Design review of a minibinder against Paramecium BolA-like protein 3

Target, BolA-like protein 3 from Paramecium: MLRKLFFSFSQDIEKVMADKLTQVLKATKVEVIDTSGGCGSMYRLEIESPEFQGKSKVKQHQMVVDALKAELAGAHGYSIKTNIPK

Starting binder, 91 residues: QNNFNARGMSKFEVMKHIFAVAFFAQEAYDKSTSERERIEARKIMRYLSEISRKGRFDKEELIRRLSRALRYTKSEDLKEALRLFIKALKQ

Computed backbone of the complex, before any changes:
Amino acid sequence: MLRKLFFSFSQDIEKVMADKLTQVLKATKVEVIDTSGGCGSMYRLEIESPEFQGKSKVKQHQMVVDALKAELAGAHGYSIKTNIPK
Amino acid sequence: QNNFNARGMSKFEVMKHIFAVAFFAQEAYDKSTSERERIEARKIMRYLSEISRKGRFDKEELIRRLSRALRYTKSEDLKEALRLFIKALKQ
Repeated sequence: MLRKLFFSFSQDIEKVMADKLTQVLKATKVEVIDTSGGCGSMYRLEIESPEFQGKSKVKQHQMVVDALKAELAGAHGYSIKTNIPK
Repeated sequence: QNNFNARGMSKFEVMKHIFAVAFFAQEAYDKSTSERERIEARKIMRYLSEISRKGRFDKEELIRRLSRALRYTKSEDLKEALRLFIKALKQ
């Protein structure tokens, strides 16, 4: 019961984050995974966006974090991988 | 000692920089062939973990430690992350 509810909530926030990255960064590929078992405290993010072109890796990371400020404010950690579309 | 909010930066902003430096320090550690670079990358990662757990830091000590890591790394990504954090702390 609680695990199913936790999983359902996790899927909603992952979709919210992915949709926001798609809209804000015009991302062409987005993967958002709650790696804390649905608790919302740890995330793995992978984003491919043309908006990263001409930006350093550090700037690309910060663009992602800034786009998700509300969603990541309570996180204890996150790992972000950024790619430029070919 | 000062908490994260007393420095003119929100906790979110401080943690954003901490996570960036830690991420690129780990990457630099993994790619480095220099023992000195690896030692210094590990030192800054450990220090950032410590202040994250404590929720507070001495501003001057943090700047000094970031500056030391900056002197020894050959990783351009880590250099940029360190410079951005130092700049943010000095505002």

The site combined a helical face of the target (Lys57, Val58, His61, Gln62, Val65, Asp66, Lys69 and Ala73) with a strand from Gly77 to Ile80 and the loop residues Ser56, Ala75 and His76. The starting binder met it with Phe12, Lys16, Phe19 and Phe24 from helix 1, and Asp77, Glu80 and Ala81 from helix 4. Below, target residues are always identified as such, and all others belong to the binder. All structures and binding outcomes here were predicted by a model, not measured in an experiment.

The first design, p.Phe12Val/p.Phe19Pro, ranked lower than the start. Phe12 had lain against the target's Val65, Lys69, Leu72 and Ala73, of which valine reached only Lys69. Phe19 had covered target His76, Gly77 and Tyr78, while proline met target Val65 and Tyr78. Lys16 also left target Val65, and His17 gained a hydrogen bond to target Gln62. Lost aromatic surface and proline's strain on a helix were both plausible causes.

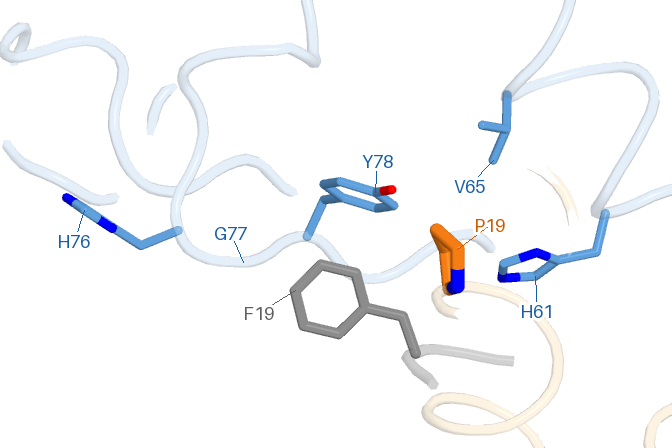
The p.Phe19Pro swap beside target His61, Val65, His76, Gly77 and Tyr78, with the old side chain gray, the new one orange and target residues blue. Only one of the repeated predictions is pictured each time, with dashes for its possible hydrogen bonds; the text goes by what most predictions agree on, which may be fewer bonds.

Again made from the start, p.Phe12Asp/p.Asp77Glu underperformed in silico. Asp12 retained only target Lys69, and Glu77 merely grazed target Lys57 and Val58, although Phe23 gained contact with target Ser79. A short, charged side chain probably suited the largely nonpolar patch around position 12 poorly, but the swap at 77 may have contributed.

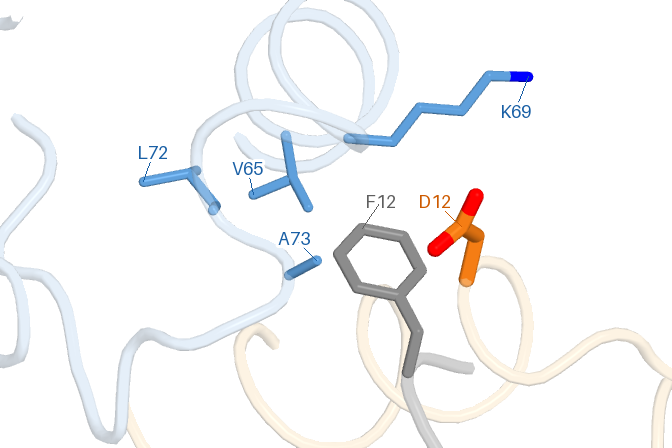
The p.Phe12Asp swap with target Val65, Lys69, Leu72 and Ala73.

For p.Phe12Val/p.Glu80Tyr, the predicted effect was strongly negative, and the start remained the running best. The binder could not be placed reliably, so its new contacts were unknown. The swaps removed both the Phe12 ring and the glutamate that had hydrogen-bonded to target Ser56 and rested against target Val58, possibly loosening both helices' hold at once.

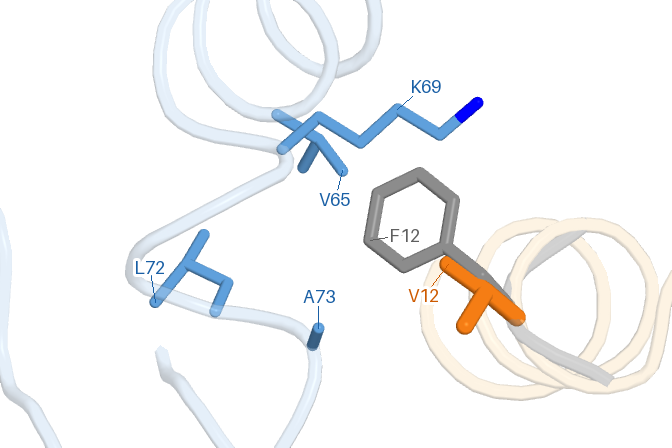
The p.Phe12Val swap laid onto the earlier design's pose, with target Val65, Lys69, Leu72 and Ala73.

The single swap p.Phe23Asn ranked higher than the start and became the running best. Both side chains only brushed the target's His61, Ser79 and Ile80, so the contacts did not explain the gain. A small polar amide may have been easier to accommodate beside the target's strand than a large, little-used ring.

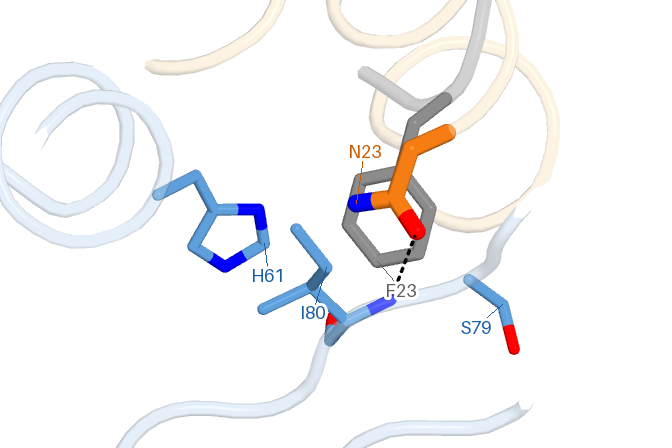
The p.Phe23Asn swap near target His61, Ser79 and Ile80.

Added to that design, p.Val21Ile/p.Arg83Glu was computed to be favorable, and both swaps were carried forward. Neither position had a lasting contact with the target before or after, but Asn23 now settled against target His61. The benefit was presumably indirect, through helix packing or surface charge, and could not be assigned to either swap.

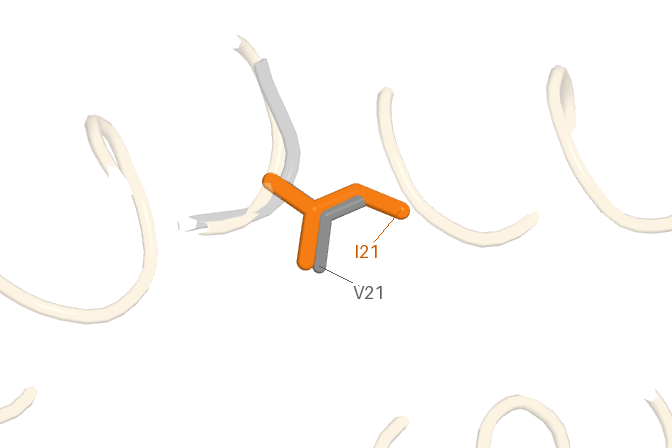
The p.Val21Ile swap, with no target residue close enough to be drawn.

The design p.Lys16Asn/p.Lys87Arg ranked lower than the new running best. Lys16 had laid its chain against target Val65 and formed a salt bridge with target Asp66. Asparagine exchanged these for a hydrogen bond to target Tyr78. Since position 87 stayed out of the interface, the loss of Lys16, with its nonpolar stem and charged tip, was the likelier cause.

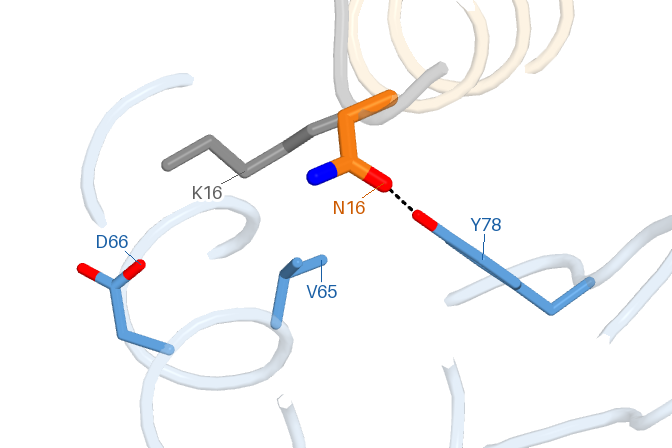
The p.Lys16Asn swap with target Val65, Asp66 and Tyr78.

On its own, p.Phe24Leu underperformed in silico by a wide margin. Leucine still touched the target's Lys57, Val58 and His61, as the ring had. Elsewhere, Phe12 lost target Ala73, and Asn23 left target His61 while gaining a hydrogen bond to the backbone of target Tyr78. The broad, flat ring probably filled this spot and seated helix 1 in a way that leucine could not, even with the same neighbors.

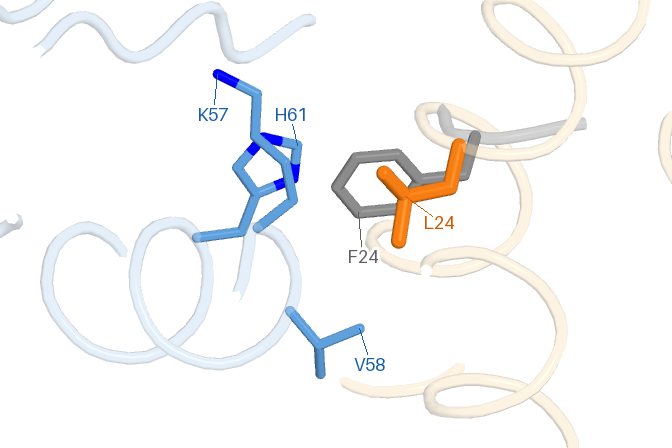
The p.Phe24Leu swap beside target Lys57, Val58 and His61.

The pair p.Phe19Ile/p.Ala81Leu was computed to be highly unfavorable. Ile19 kept target Tyr78 but no longer covered target His76 and Gly77. Leu81 pressed against target Val58, which alanine had only skimmed in the running best. Meanwhile Asp77 shifted from target Lys57 to Val58, Glu80 lost its hydrogen bond to target Ser56, and Asn23 gained one to the backbone of target Tyr78. Either the missing ring or a displacement of helix 4 by the bulkier leucine could have been responsible.

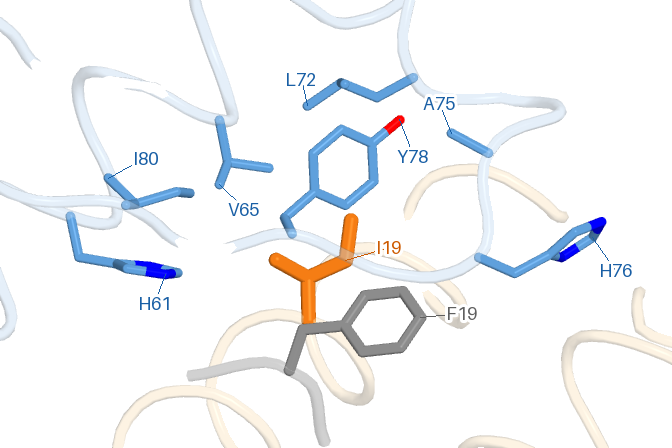
The p.Phe19Ile swap among target His61, Val65, Leu72, Ala75, His76, Tyr78 and Ile80.

With p.Phe24Leu/p.Leu78Ile, the design ranked far lower than the running best. No dependable arrangement of the complex emerged. Leu78 had made no regular target contact, and the swap at 24 had already been costly alone, so it may have accounted for much of the drop.

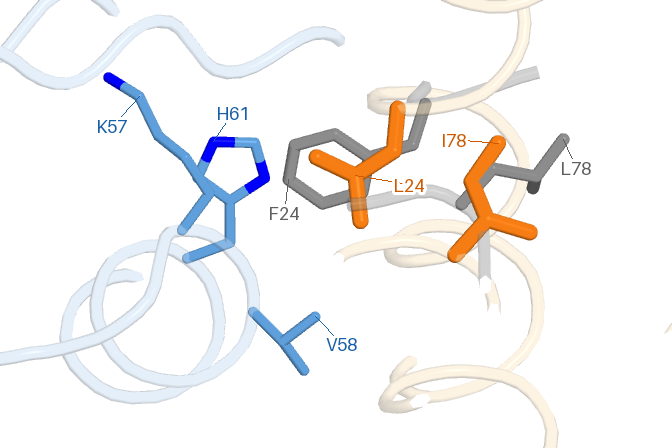
The p.Phe24Leu/p.Leu78Ile swaps with target Lys57, Val58 and His61.

The predicted effect of p.Asn23Trp/p.Glu80Leu was strongly negative, and the binder's position was again uncertain. In the running best, Asn23 lay against target His61 and hydrogen-bonded to the backbone of target Ile80, while Glu80 bonded to target Ser56. Tryptophan may have crowded the strand, and leucine's side chain could offer no hydrogen bond, but their effects could not be separated.

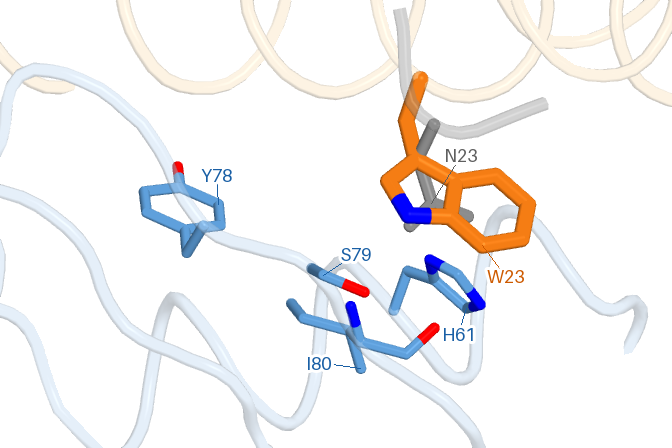
The p.Asn23Trp swap near target His61, Tyr78, Ser79 and Ile80.

Next, p.Val14Phe/p.Phe24Leu underperformed heavily in silico. Position 14 stayed clear of the target with either side chain. Leu24 held only target Lys57, giving up target Val58 and His61, and Asn23 again traded target His61 for a bond to the backbone of target Tyr78. A ring added elsewhere on the helix evidently did not make up for the one removed at 24.

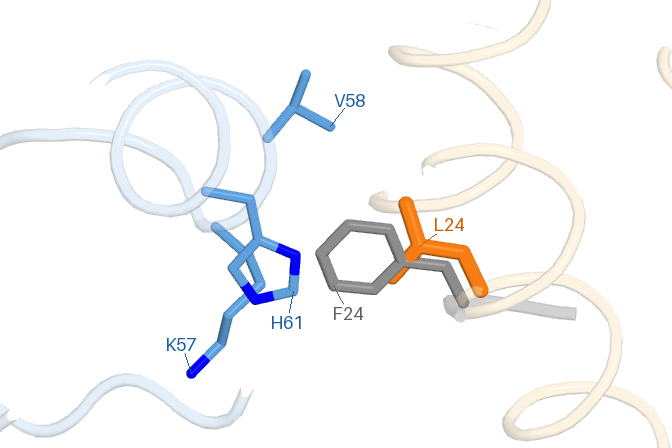
The p.Phe24Leu swap in this design, with target Lys57, Val58 and His61.

The lone swap p.Asp77Phe ranked far lower. Aspartate and phenylalanine both lay against target Lys57, so a change of neighbors was not the explanation. More likely, the negative charge had complemented the lysine, whereas the bulky, uncharged ring fitted poorly beside it.

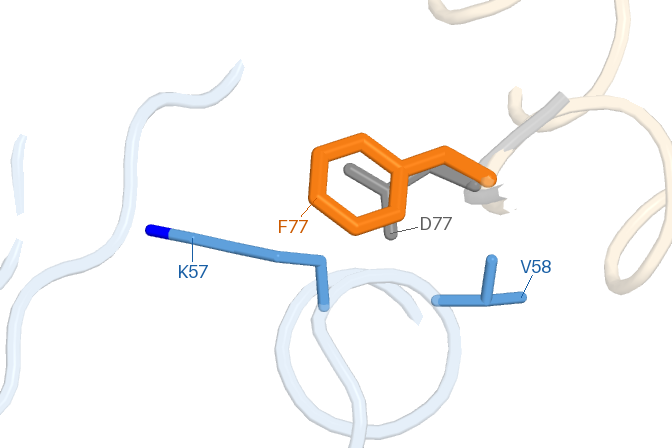
The p.Asp77Phe swap beside target Lys57 and Val58.

The design p.Ala20Ile/p.Ile51Val outperformed the running best in silico and replaced it. Ala20 had scarcely reached target His61, whereas isoleucine fitted against both His61 and Gln62 of the target. Asn23 lost its contact with that histidine. Position 51, in helix 2, remained outside the interface. Filling spare room at position 20 was the more direct explanation, though that swap was never tested alone.

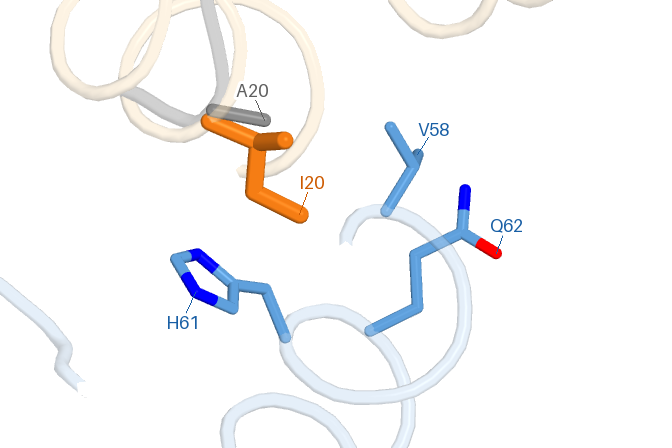
The p.Ala20Ile swap with target Val58, His61 and Gln62.

On this background, p.Phe12Gln was computed to be unfavorable. The ring had rested on target Val65 and Lys69. Glutamine touched target Lys69 and Ala73 and hydrogen-bonded to that lysine's backbone, but lost target Val65. The new polar bond apparently did not repay the loss of nonpolar cover.

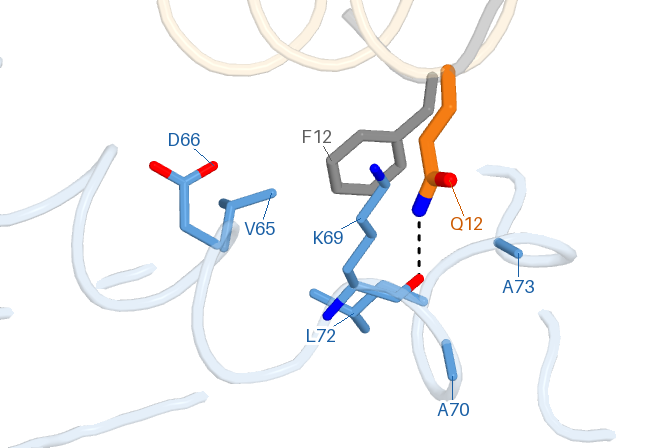
The p.Phe12Gln swap among target Val65, Asp66, Lys69, Ala70, Leu72 and Ala73.

Combining p.Phe12Glu/p.Met15Ile had a large negative predicted effect. Glu12 kept only target Lys69, and Ile15 lost methionine's faint contact with target Tyr78. As with aspartate earlier, an acid near the target's lysine seemed a poor substitute for the ring, although the swap at 15 may have added to the cost.

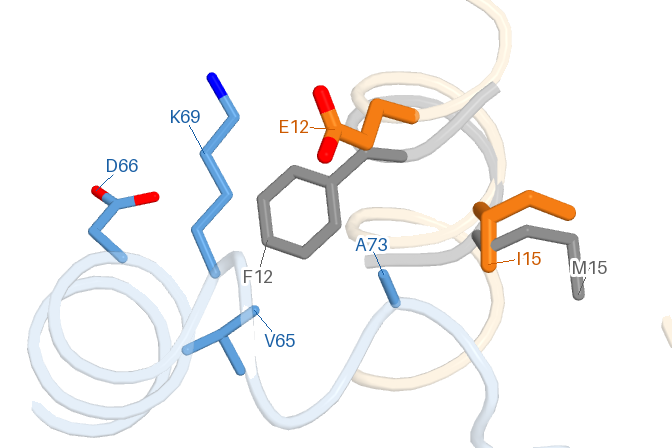
The p.Phe12Glu/p.Met15Ile swaps with target Val65, Asp66, Lys69 and Ala73.

The design p.His17Thr/p.Glu80Phe ranked lower than the running best. Thr17 lost histidine's light touch on target Gln62. Phe80 stayed against target Val58 but could not hydrogen-bond to target Ser56, and Ala81 lost its contact with target Val58. The missing hydrogen bond was a plausible cause, though not an isolated one.

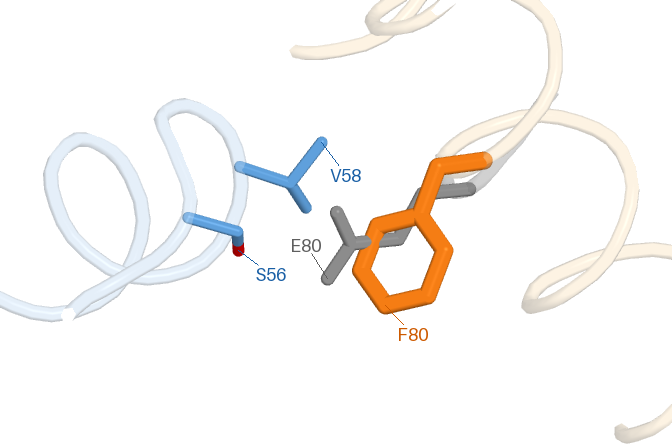
The p.Glu80Phe swap beside target Ser56 and Val58.

The best design overall carried p.Ala20Ile/p.Val21Ile/p.Phe23Asn/p.Ile51Val/p.Arg83Glu. It ranked far higher than the start, and its interface was predicted with confidence.

Final binder: QNNFNARGMSKFEVMKHIFIIANFAQEAYDKSTSERERIEARKIMRYLSEVSRKGRFDKEELIRRLSRALRYTKSEDLKEALELFIKALKQ

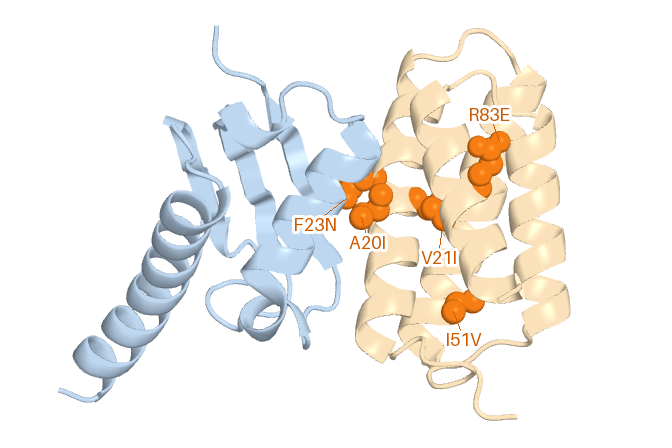
The whole final complex, with the target pale blue, the binder pale orange and the side chains that differ from the start as orange spheres.

Against this target, the predictions favored aromatic rings along helix 1: Phe12 on target Val65 and Lys69, Phe19 across target His76 to Tyr78, and Phe24 against target Lys57, Val58 and His61. Single swaps supported this at 12 and 24, while the evidence at 19 came from paired swaps. Between the rings, the preferred designs had a long, positive side chain at 16 to reach target Asp66, a branched nonpolar one at 20 against target His61 and Gln62, and a small polar one at 23. On helix 4, they kept Asp77 beside target Lys57, Glu80 bonded to target Ser56, and a small Ala81 by target Val58.

The predictions disfavored smaller or polar replacements for those rings, even leucine at 24, as well as large rings at 23 or 77. Designs with bulky, uncharged residues at 80 or 81 also ranked lower, though each carried a second swap. Ile21, Val51 and Glu83 came with improvements but had no steady target contact, so their individual worth was unknown. Glu13 remained close to the like-charged target Asp66, a possible repulsion that no swap tested.